# Shaping a nanobody against a CHRD domain

A surface that mixes small greasy patches with carboxylates, histidines and exposed backbone poses an awkward chemical problem. A binder must cover the nonpolar parts while offering partners to the polar groups it takes out of water. Here that surface belongs to a CHRD domain-containing protein from Devosia sp., and the binder is a nanobody.

Target sequence, possibly a single domain of the protein: MTRTLLAATAVLAFSAVPALAETLKFSADLKGASEVPPTNSAGTGKLEATLDTDSKVFTWTVTYEGLSGDAIGAHFHAGAKGAAGDVVVPIPDPLASPINGNAKLTDDQITQLKGGGWYLNIHTAKFPDGEIRGQVMAAAM

Starting nanobody: QVQLQESGGGLVQPGGSLRLSCAASGTTFDNRALGWYRQAPGKERELVASIGNGGRLIYAESVEGRFTISRDNVKNTLYLQMNSLKPEDTAMYYCRDYDGGSWGQGTQVTVSS

A model of the two together, with the target as the first chain:
Amino acid sequence: MTRTLLAATAVLAFSAVPALAETLKFSADLKGASEVPPTNSAGTGKLEATLDTDSKVFTWTVTYEGLSGDAIGAHFHAGAKGAAGDVVVPIPDPLASPINGNAKLTDDQITQLKGGGWYLNIHTAKFPDGEIRGQVMAAAM
Amino acid sequence: QVQLQESGGGLVQPGGSLRLSCAASGTTFDNRALGWYRQAPGKERELVASIGNGGRLIYAESVEGRFTISRDNVKNTLYLQMNSLKPEDTAMYYCRDYDGGSWGQGTQVTVSS
Repeated sequence: MTRTLLAATAVLAFSAVPALAETLKFSADLKGASEVPPTNSAGTGKLEATLDTDSKVFTWTVTYEGLSGDAIGAHFHAGAKGAAGDVVVPIPDPLASPINGNAKLTDDQITQLKGGGWYLNIHTAKFPDGEIRGQVMAAAM
Repeated sequence: QVQLQESGGGLVQPGGSLRLSCAASGTTFDNRALGWYRQAPGKERELVASIGNGGRLIYAESVEGRFTISRDNVKNTLYLQMNSLKPEDTAMYYCRDYDGGSWGQGTQVTVSS
């Protein structure tokens, strides 16, 4: 009498769930009171930006009006409200409004950006340290 | 930390010329927005000339046609050629790196008869 025992081995298949691709939106309102040091500028600006989570491309449009003169420089900086921080993404010429551009971000930069750790500012001749500034914050989709 | 050092100032007669230099350490001037500012006693610091990261030139109206800003990326040096100097150009002249947020220590220009 030969008894054959069949052992059934259950193999757990891990299905990789693909990460959902999404476009994250960001905005900032730029004003002189937000600069460090604050400025008495009559200028205002607005950032509208997106991050494509698959390509890691950050794309921006910046509009502004009422600056004391031509924009000389514009940058994204790492820093909380009220702090000065290092440049993380410089914005190349041309700097006439509207400013359009993009950059591929690192994972660390994406973490900073999503955490509200970036600000945008614009420099002019009268305000070489920056004329108007706004914190870059996540916006509703 | 970026450090900037201006040189080339001095005493000159009206109508004379000077060439200011600004040398950098800790960075390069390639693709940077840079400028020259000046401050006379009792006055606010004012723009003299700037060169954008794309090469756009801006001059104060009071110096246009007399002063020339330029940079030499090989020597990592910003220049200000000042011609037809006037007593009103007497000031401390400062180099500015807009991208790095640095100022130089300044160089004195004195135009007097």

Residues are numbered sequentially along each chain, without an antibody numbering scheme. All structures and effects on binding come from a computed model of the interface and its score, and none has been measured. Each variant is built on the best design so far, the template, and compared with it.

At the outset, the nanobody's framework residues Y37, L47 and W103 cover the target loop bearing A125 and P128. CDR3 reaches target I72, H75, P128 and D129, while CDR2 meets target D70 and D93.

## CDR2 and its neighbours

The first variant is G55→N/I58→Y, in CDR2, where the glycine grazes target D93 and the isoleucine grazes target D70 and I72. It scores below the template. No reliable binding arrangement emerges, so there are no new contacts to inspect. Either the lost flexibility of glycine or the bulk of tyrosine could be responsible.

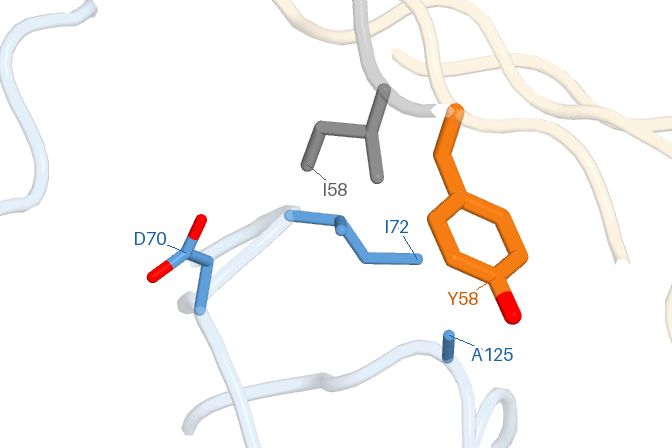
I58→Y beside target D70, I72 and A125, with the old side chain gray, the new one orange and target residues blue. The close-ups each come from a single predicted structure, whose polar contacts are dashed; the discussion ignores those that don't recur across predictions.

A33→Y/G54→A replaces a CDR1 alanine that just reaches target I72 and a glycine whose backbone hydrogen-bonds to target D93. The variant ranks about level with the template, which is retained. The tyrosine lies against target I72, G73, D93 and L95 and hydrogen-bonds to I91 and D93; the new alanine keeps the backbone bond and adds packing on D93. These contacts bring no net gain, perhaps because burying polar groups offsets them.

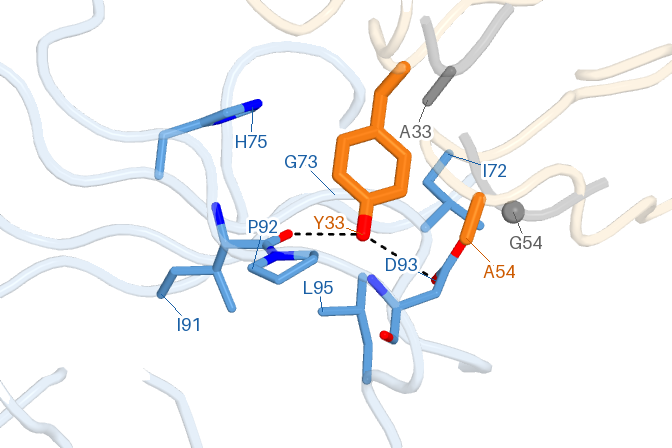
A33→Y/G54→A near target I72, G73, I91, D93 and L95.

A33→L/D99→S changes the same alanine along with the CDR3 aspartate that hydrogen-bonds to target H75. This pair underperforms in silico, and the model cannot place it with confidence. Serine is shorter and uncharged and may fail to reach the histidine, although its effect cannot be separated from the leucine's.

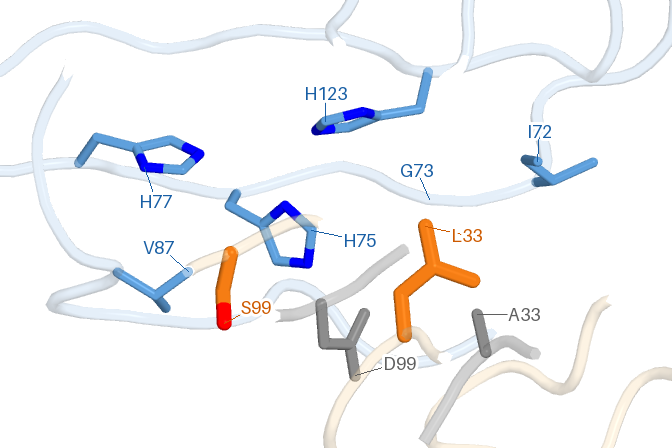
A33→L/D99→S near target I72, G73 and H75.

N53→I removes a CDR2 amide that hydrogen-bonds to the backbone of target D93. The score is essentially unchanged, and the mutation is not kept. Isoleucine rests on target P90 and P92 instead, apparently exchanging a polar contact for nonpolar packing of similar worth.

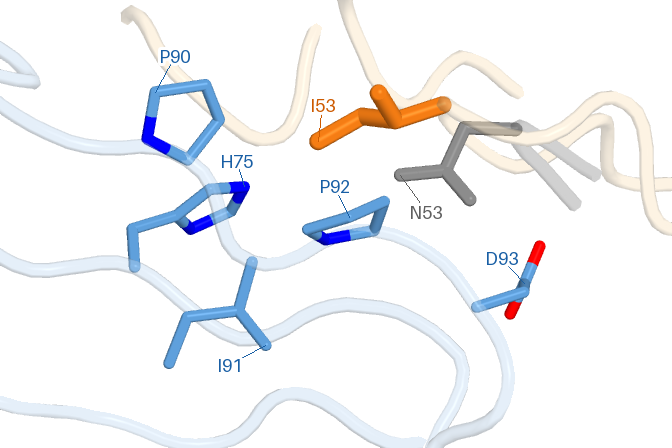
N53→I beside target P90, P92 and D93.

## CDR3 and the flanking loops

Y98→F takes the hydroxyl off a CDR3 ring lying against target I72 and P128. The variant is superior by the score and becomes the template. Phenylalanine preserves that packing and also meets target H123. The hydroxyl has no hydrogen-bond partner on the target, so removing it probably lets the ring settle without burying an unsatisfied polar group.

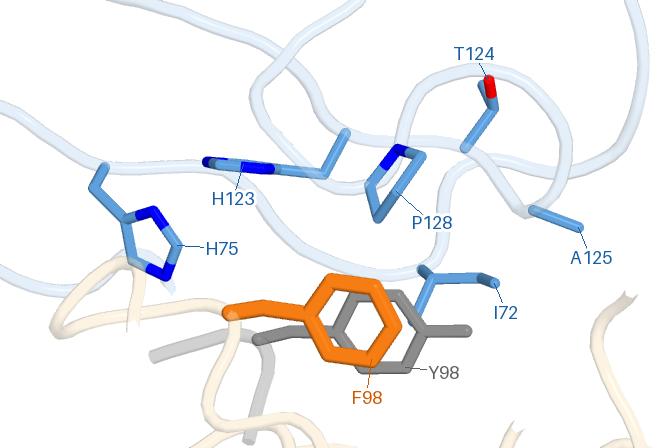
Y98→F among target I72, H123 and P128.

F98→W/G101→Q enlarges that ring, now touching target I72, H123 and P128, and adds a side chain where glycine has no lasting contact. The result ranks far better, and both mutations are carried forward.

Tryptophan stays against target I72 and H123 and hydrogen-bonds to the backbone of P128. Unlike tyrosine, it offers a polar group that finds a partner. Glutamine extends the interface over target H77 and V87 and bonds to the backbone of G85. Elsewhere, nanobody R56 gains a bond to the backbone of target A71, while nanobody D99 loses some packing on target H75. Both new side chains plausibly help, but their shares are unknown.

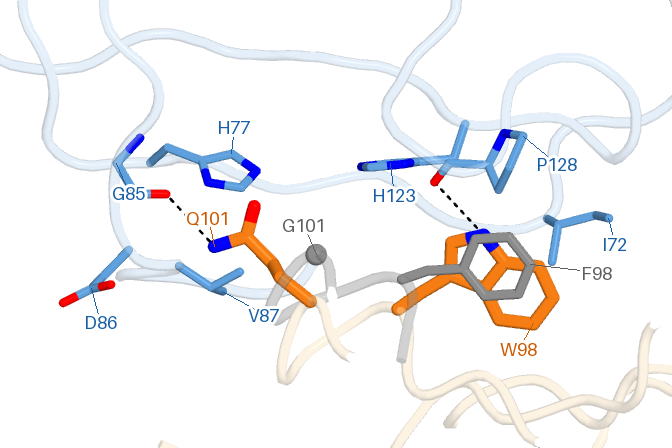
F98→W/G101→Q with target I72, H77, G85, V87, H123 and P128.

In CDR1, D30→S/A33→L alters an aspartate with no persistent target contact and the alanine at the edge of target I72. It scores far below the template and yields no dependable model of the complex. Contacts therefore cannot say which mutation is at fault.

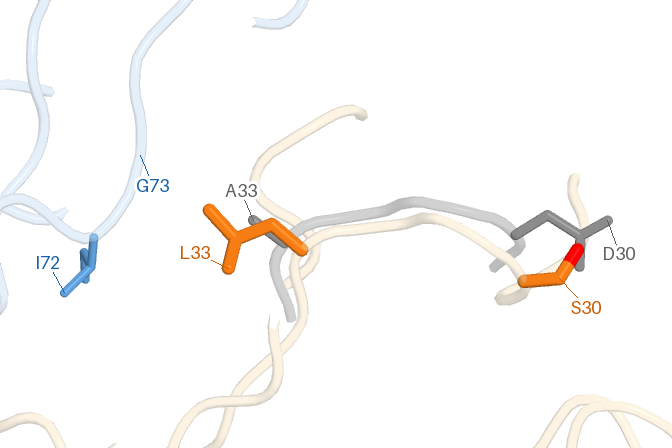
D30→S/A33→L, with target I72 and G73.

N53→Y/Q101→I changes polar residues in CDR2 and CDR3. In this template the asparagine bonds to the backbone of target I91 and D93 and touches P92, while the glutamine contacts target G85, H77 and V87. The variant is greatly inferior by the score, with its placement left uncertain. Isoleucine cannot reproduce the glutamine's side-chain hydrogen bonding, and tyrosine may be too large for position 53.

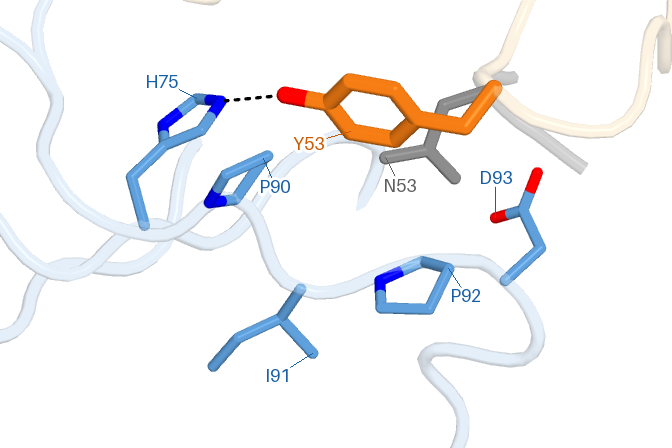
N53→Y beside target P90, I91, P92 and D93.

W98→N/D99→I replaces the ring that contacts target I72, H123 and P128 and the carboxylate bonded to target H75. It underperforms badly in silico, and no convincing complex forms. A likely reason is that the chemistry is reversed: a small amide is offered to a site suited to a ring, and a hydrocarbon to a histidine that had a polar partner.

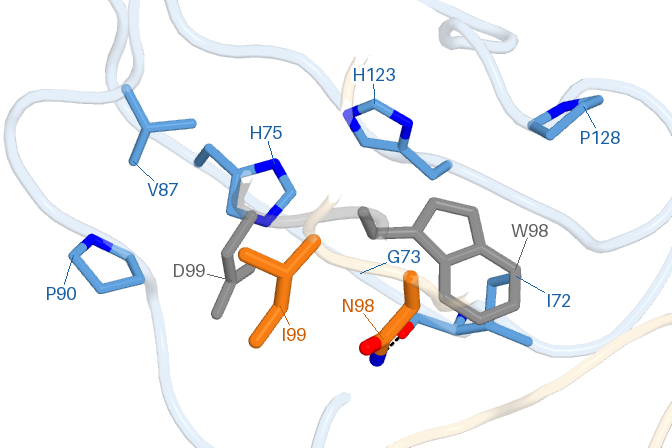
W98→N/D99→I near target I72, H75, H123 and P128.

## CDR1 and the approach to target D93

F29→L/N53→S pairs a CDR1 residue that has no steady target contact with the asparagine lying along target I91 to D93. The variant scores above the template and replaces it. Leucine also stays clear of the target. Serine hydrogen-bonds with target D93, both through its own backbone and to that residue's backbone, while nanobody R56 loses its bond to target A71. A smaller polar residue may let CDR2 sit more comfortably, though an indirect effect of the leucine is equally possible.

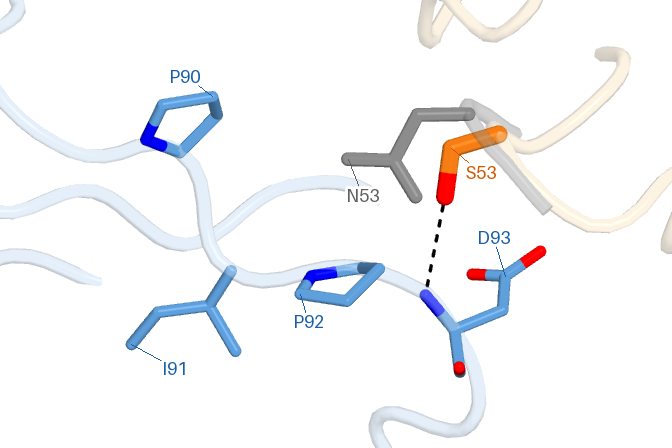
N53→S beside target P90, I91, P92 and D93.

A33→L/G52→S enlarges two small residues, which lightly touch target I72 and D93 respectively. This combination ranks better and is adopted. Leucine only brushes target I72 and G73, but the new serine hydrogen-bonds to target D93. Nanobody R56 now packs against that aspartate, and nanobody S53 and G54 give up their bonds to it.

The gain may come from this reorganized grip on the carboxylate. Leucine at position 33 also appears in earlier variants that score below their templates, a reminder that a paired result cannot be read as a verdict on either mutation.

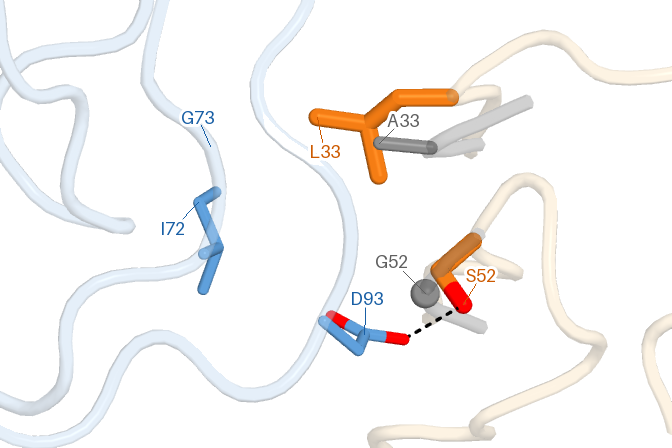
A33→L/G52→S near target I72, G73 and D93.

## The rim of the interface

L57→T/G100→T changes a CDR2 and a CDR3 residue, neither in steady contact with the target. The variant ranks far worse. The threonines make no lasting contact either, yet the interface shifts: nanobody Y37 and R96 lose their bonds to the backbone of target A125 and P128, and R56 no longer packs on target D93. New contacts from nanobody L33, L47 and S53 evidently do not compensate.

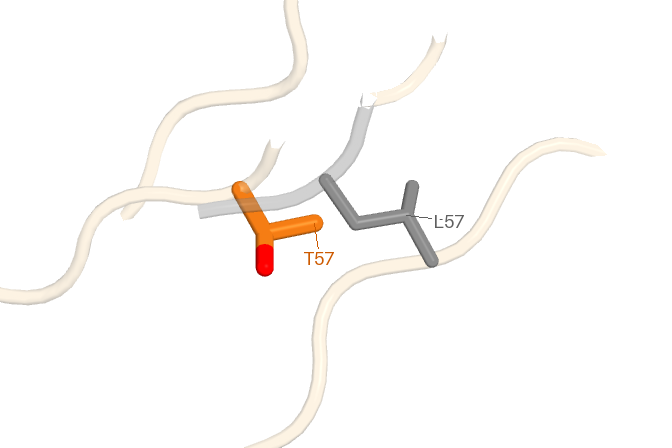
L57→T, with no target residue near enough to be shown.

R32→K/I58→T alters a CDR1 arginine that does not engage the target and an isoleucine that now rests on target I72. It is far inferior by the score. Lysine stays out of contact and threonine still touches target I72, but nanobody Y37, R96 and R56 suffer the same losses as in the previous variant. Extra packing by nanobody L33, W98 and Q101 accompanies this, suggesting that well-placed hydrogen bonds matter more here than added touching surface.

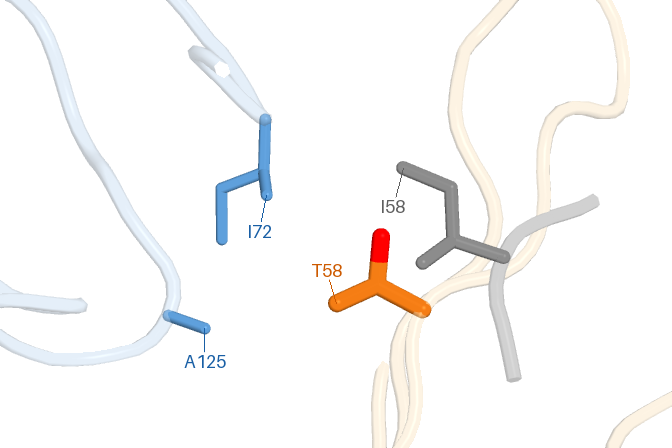
I58→T with target I72 and A125.

S52→K/R56→N changes the serine that hydrogen-bonds to target D93 and the arginine that packs and forms a salt bridge there. The pair underperforms heavily in silico. Lysine supplies its own salt bridge and packing on D93, while asparagine scarcely reaches it. Nanobody I58 leaves target I72, although Q101 gains a bond to target H77. A positive charge near the aspartate seems insufficient without the right geometry.

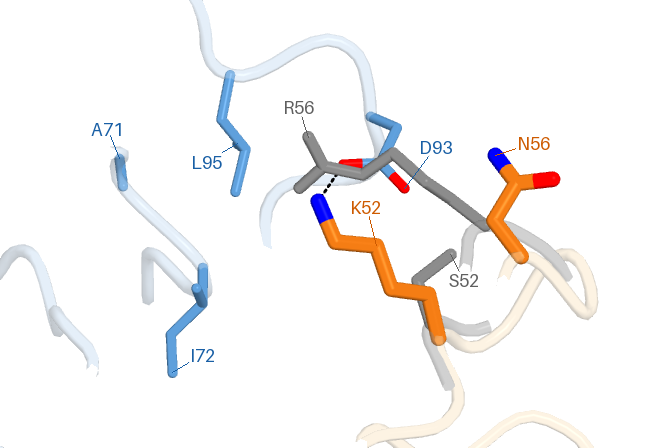
S52→K/R56→N near target A71, I72, D93 and L95.

L57→T alone revisits the CDR2 leucine that has no steady target contact. It scores far below the template. Threonine remains out of contact, and the gains and losses seen with L57→T/G100→T recur, including the broken bonds from nanobody Y37 and R96. This mutation is thus enough to cause the shift, perhaps because leucine supports the shape of CDR2.

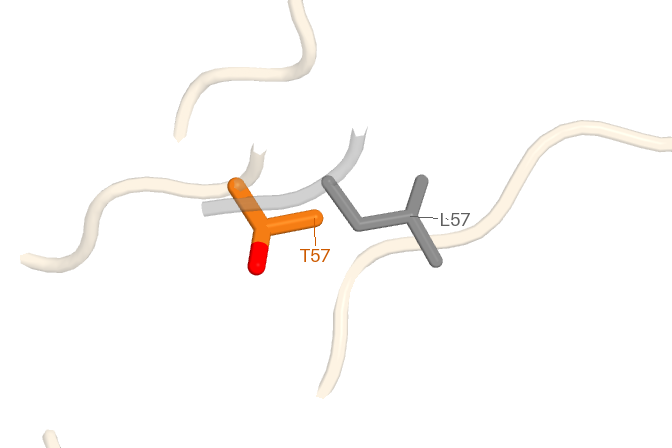
L57→T, drawn without target residues because none lies close by.

D30→S/G100→T changes positions in CDR1 and CDR3 that lack stable target contacts. The variant ranks much worse. Neither new residue engages the target, and the contacts do not explain the drop; an effect on loop conformation is one possibility.

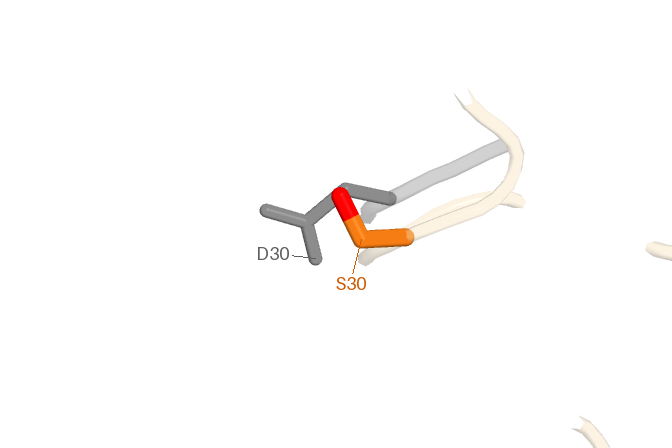
D30→S, with no target residue within close range.

## What the target wants

The best design carries F29→L, A33→L, G52→S, N53→S, Y98→W and G101→Q. It scores far above the starting nanobody, and its interface is predicted with confidence.

Final nanobody: QVQLQESGGGLVQPGGSLRLSCAASGTTLDNRLLGWYRQAPGKERELVASISSGGRLIYAESVEGRFTISRDNVKNTLYLQMNSLKPEDTAMYYCRDWDGQSWGQGTQVTVSS

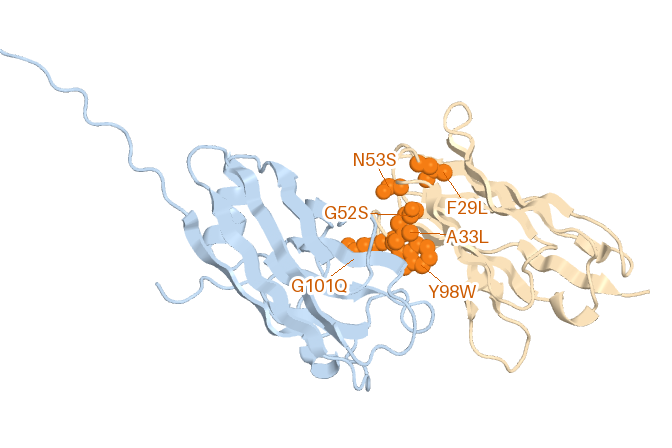
The final complex, with the target pale blue, the nanobody pale orange and side chains that differ from the start as orange spheres.

The predictions favor a CDR3 with a large aromatic at position 98, covering target I72 and H123 and, as tryptophan, bonding to the backbone of P128. Around it they favor polar side chains with partners: R96 for target P128 and D129, D99 for target H75, and Q101 for target H77 and the backbone of G85. Framework Y37, L47 and W103 provide broad, largely nonpolar cover for target A125 and P128, with Y37 adding a hydrogen bond.

In CDR2, the preferred arrangement holds target D93 with a small hydroxyl at position 52 and an arginine at 56, keeps position 53 small, and rests nonpolar I58 on target I72.

The predictions argue against stripping CDR3 of its ring and polar partners, relocating the positive charge beside target D93, or trading backbone hydrogen bonds for extra packing. They also favor keeping nanobody L57 and treating D30 and G100 cautiously, since a residue need not touch the target to influence predicted binding.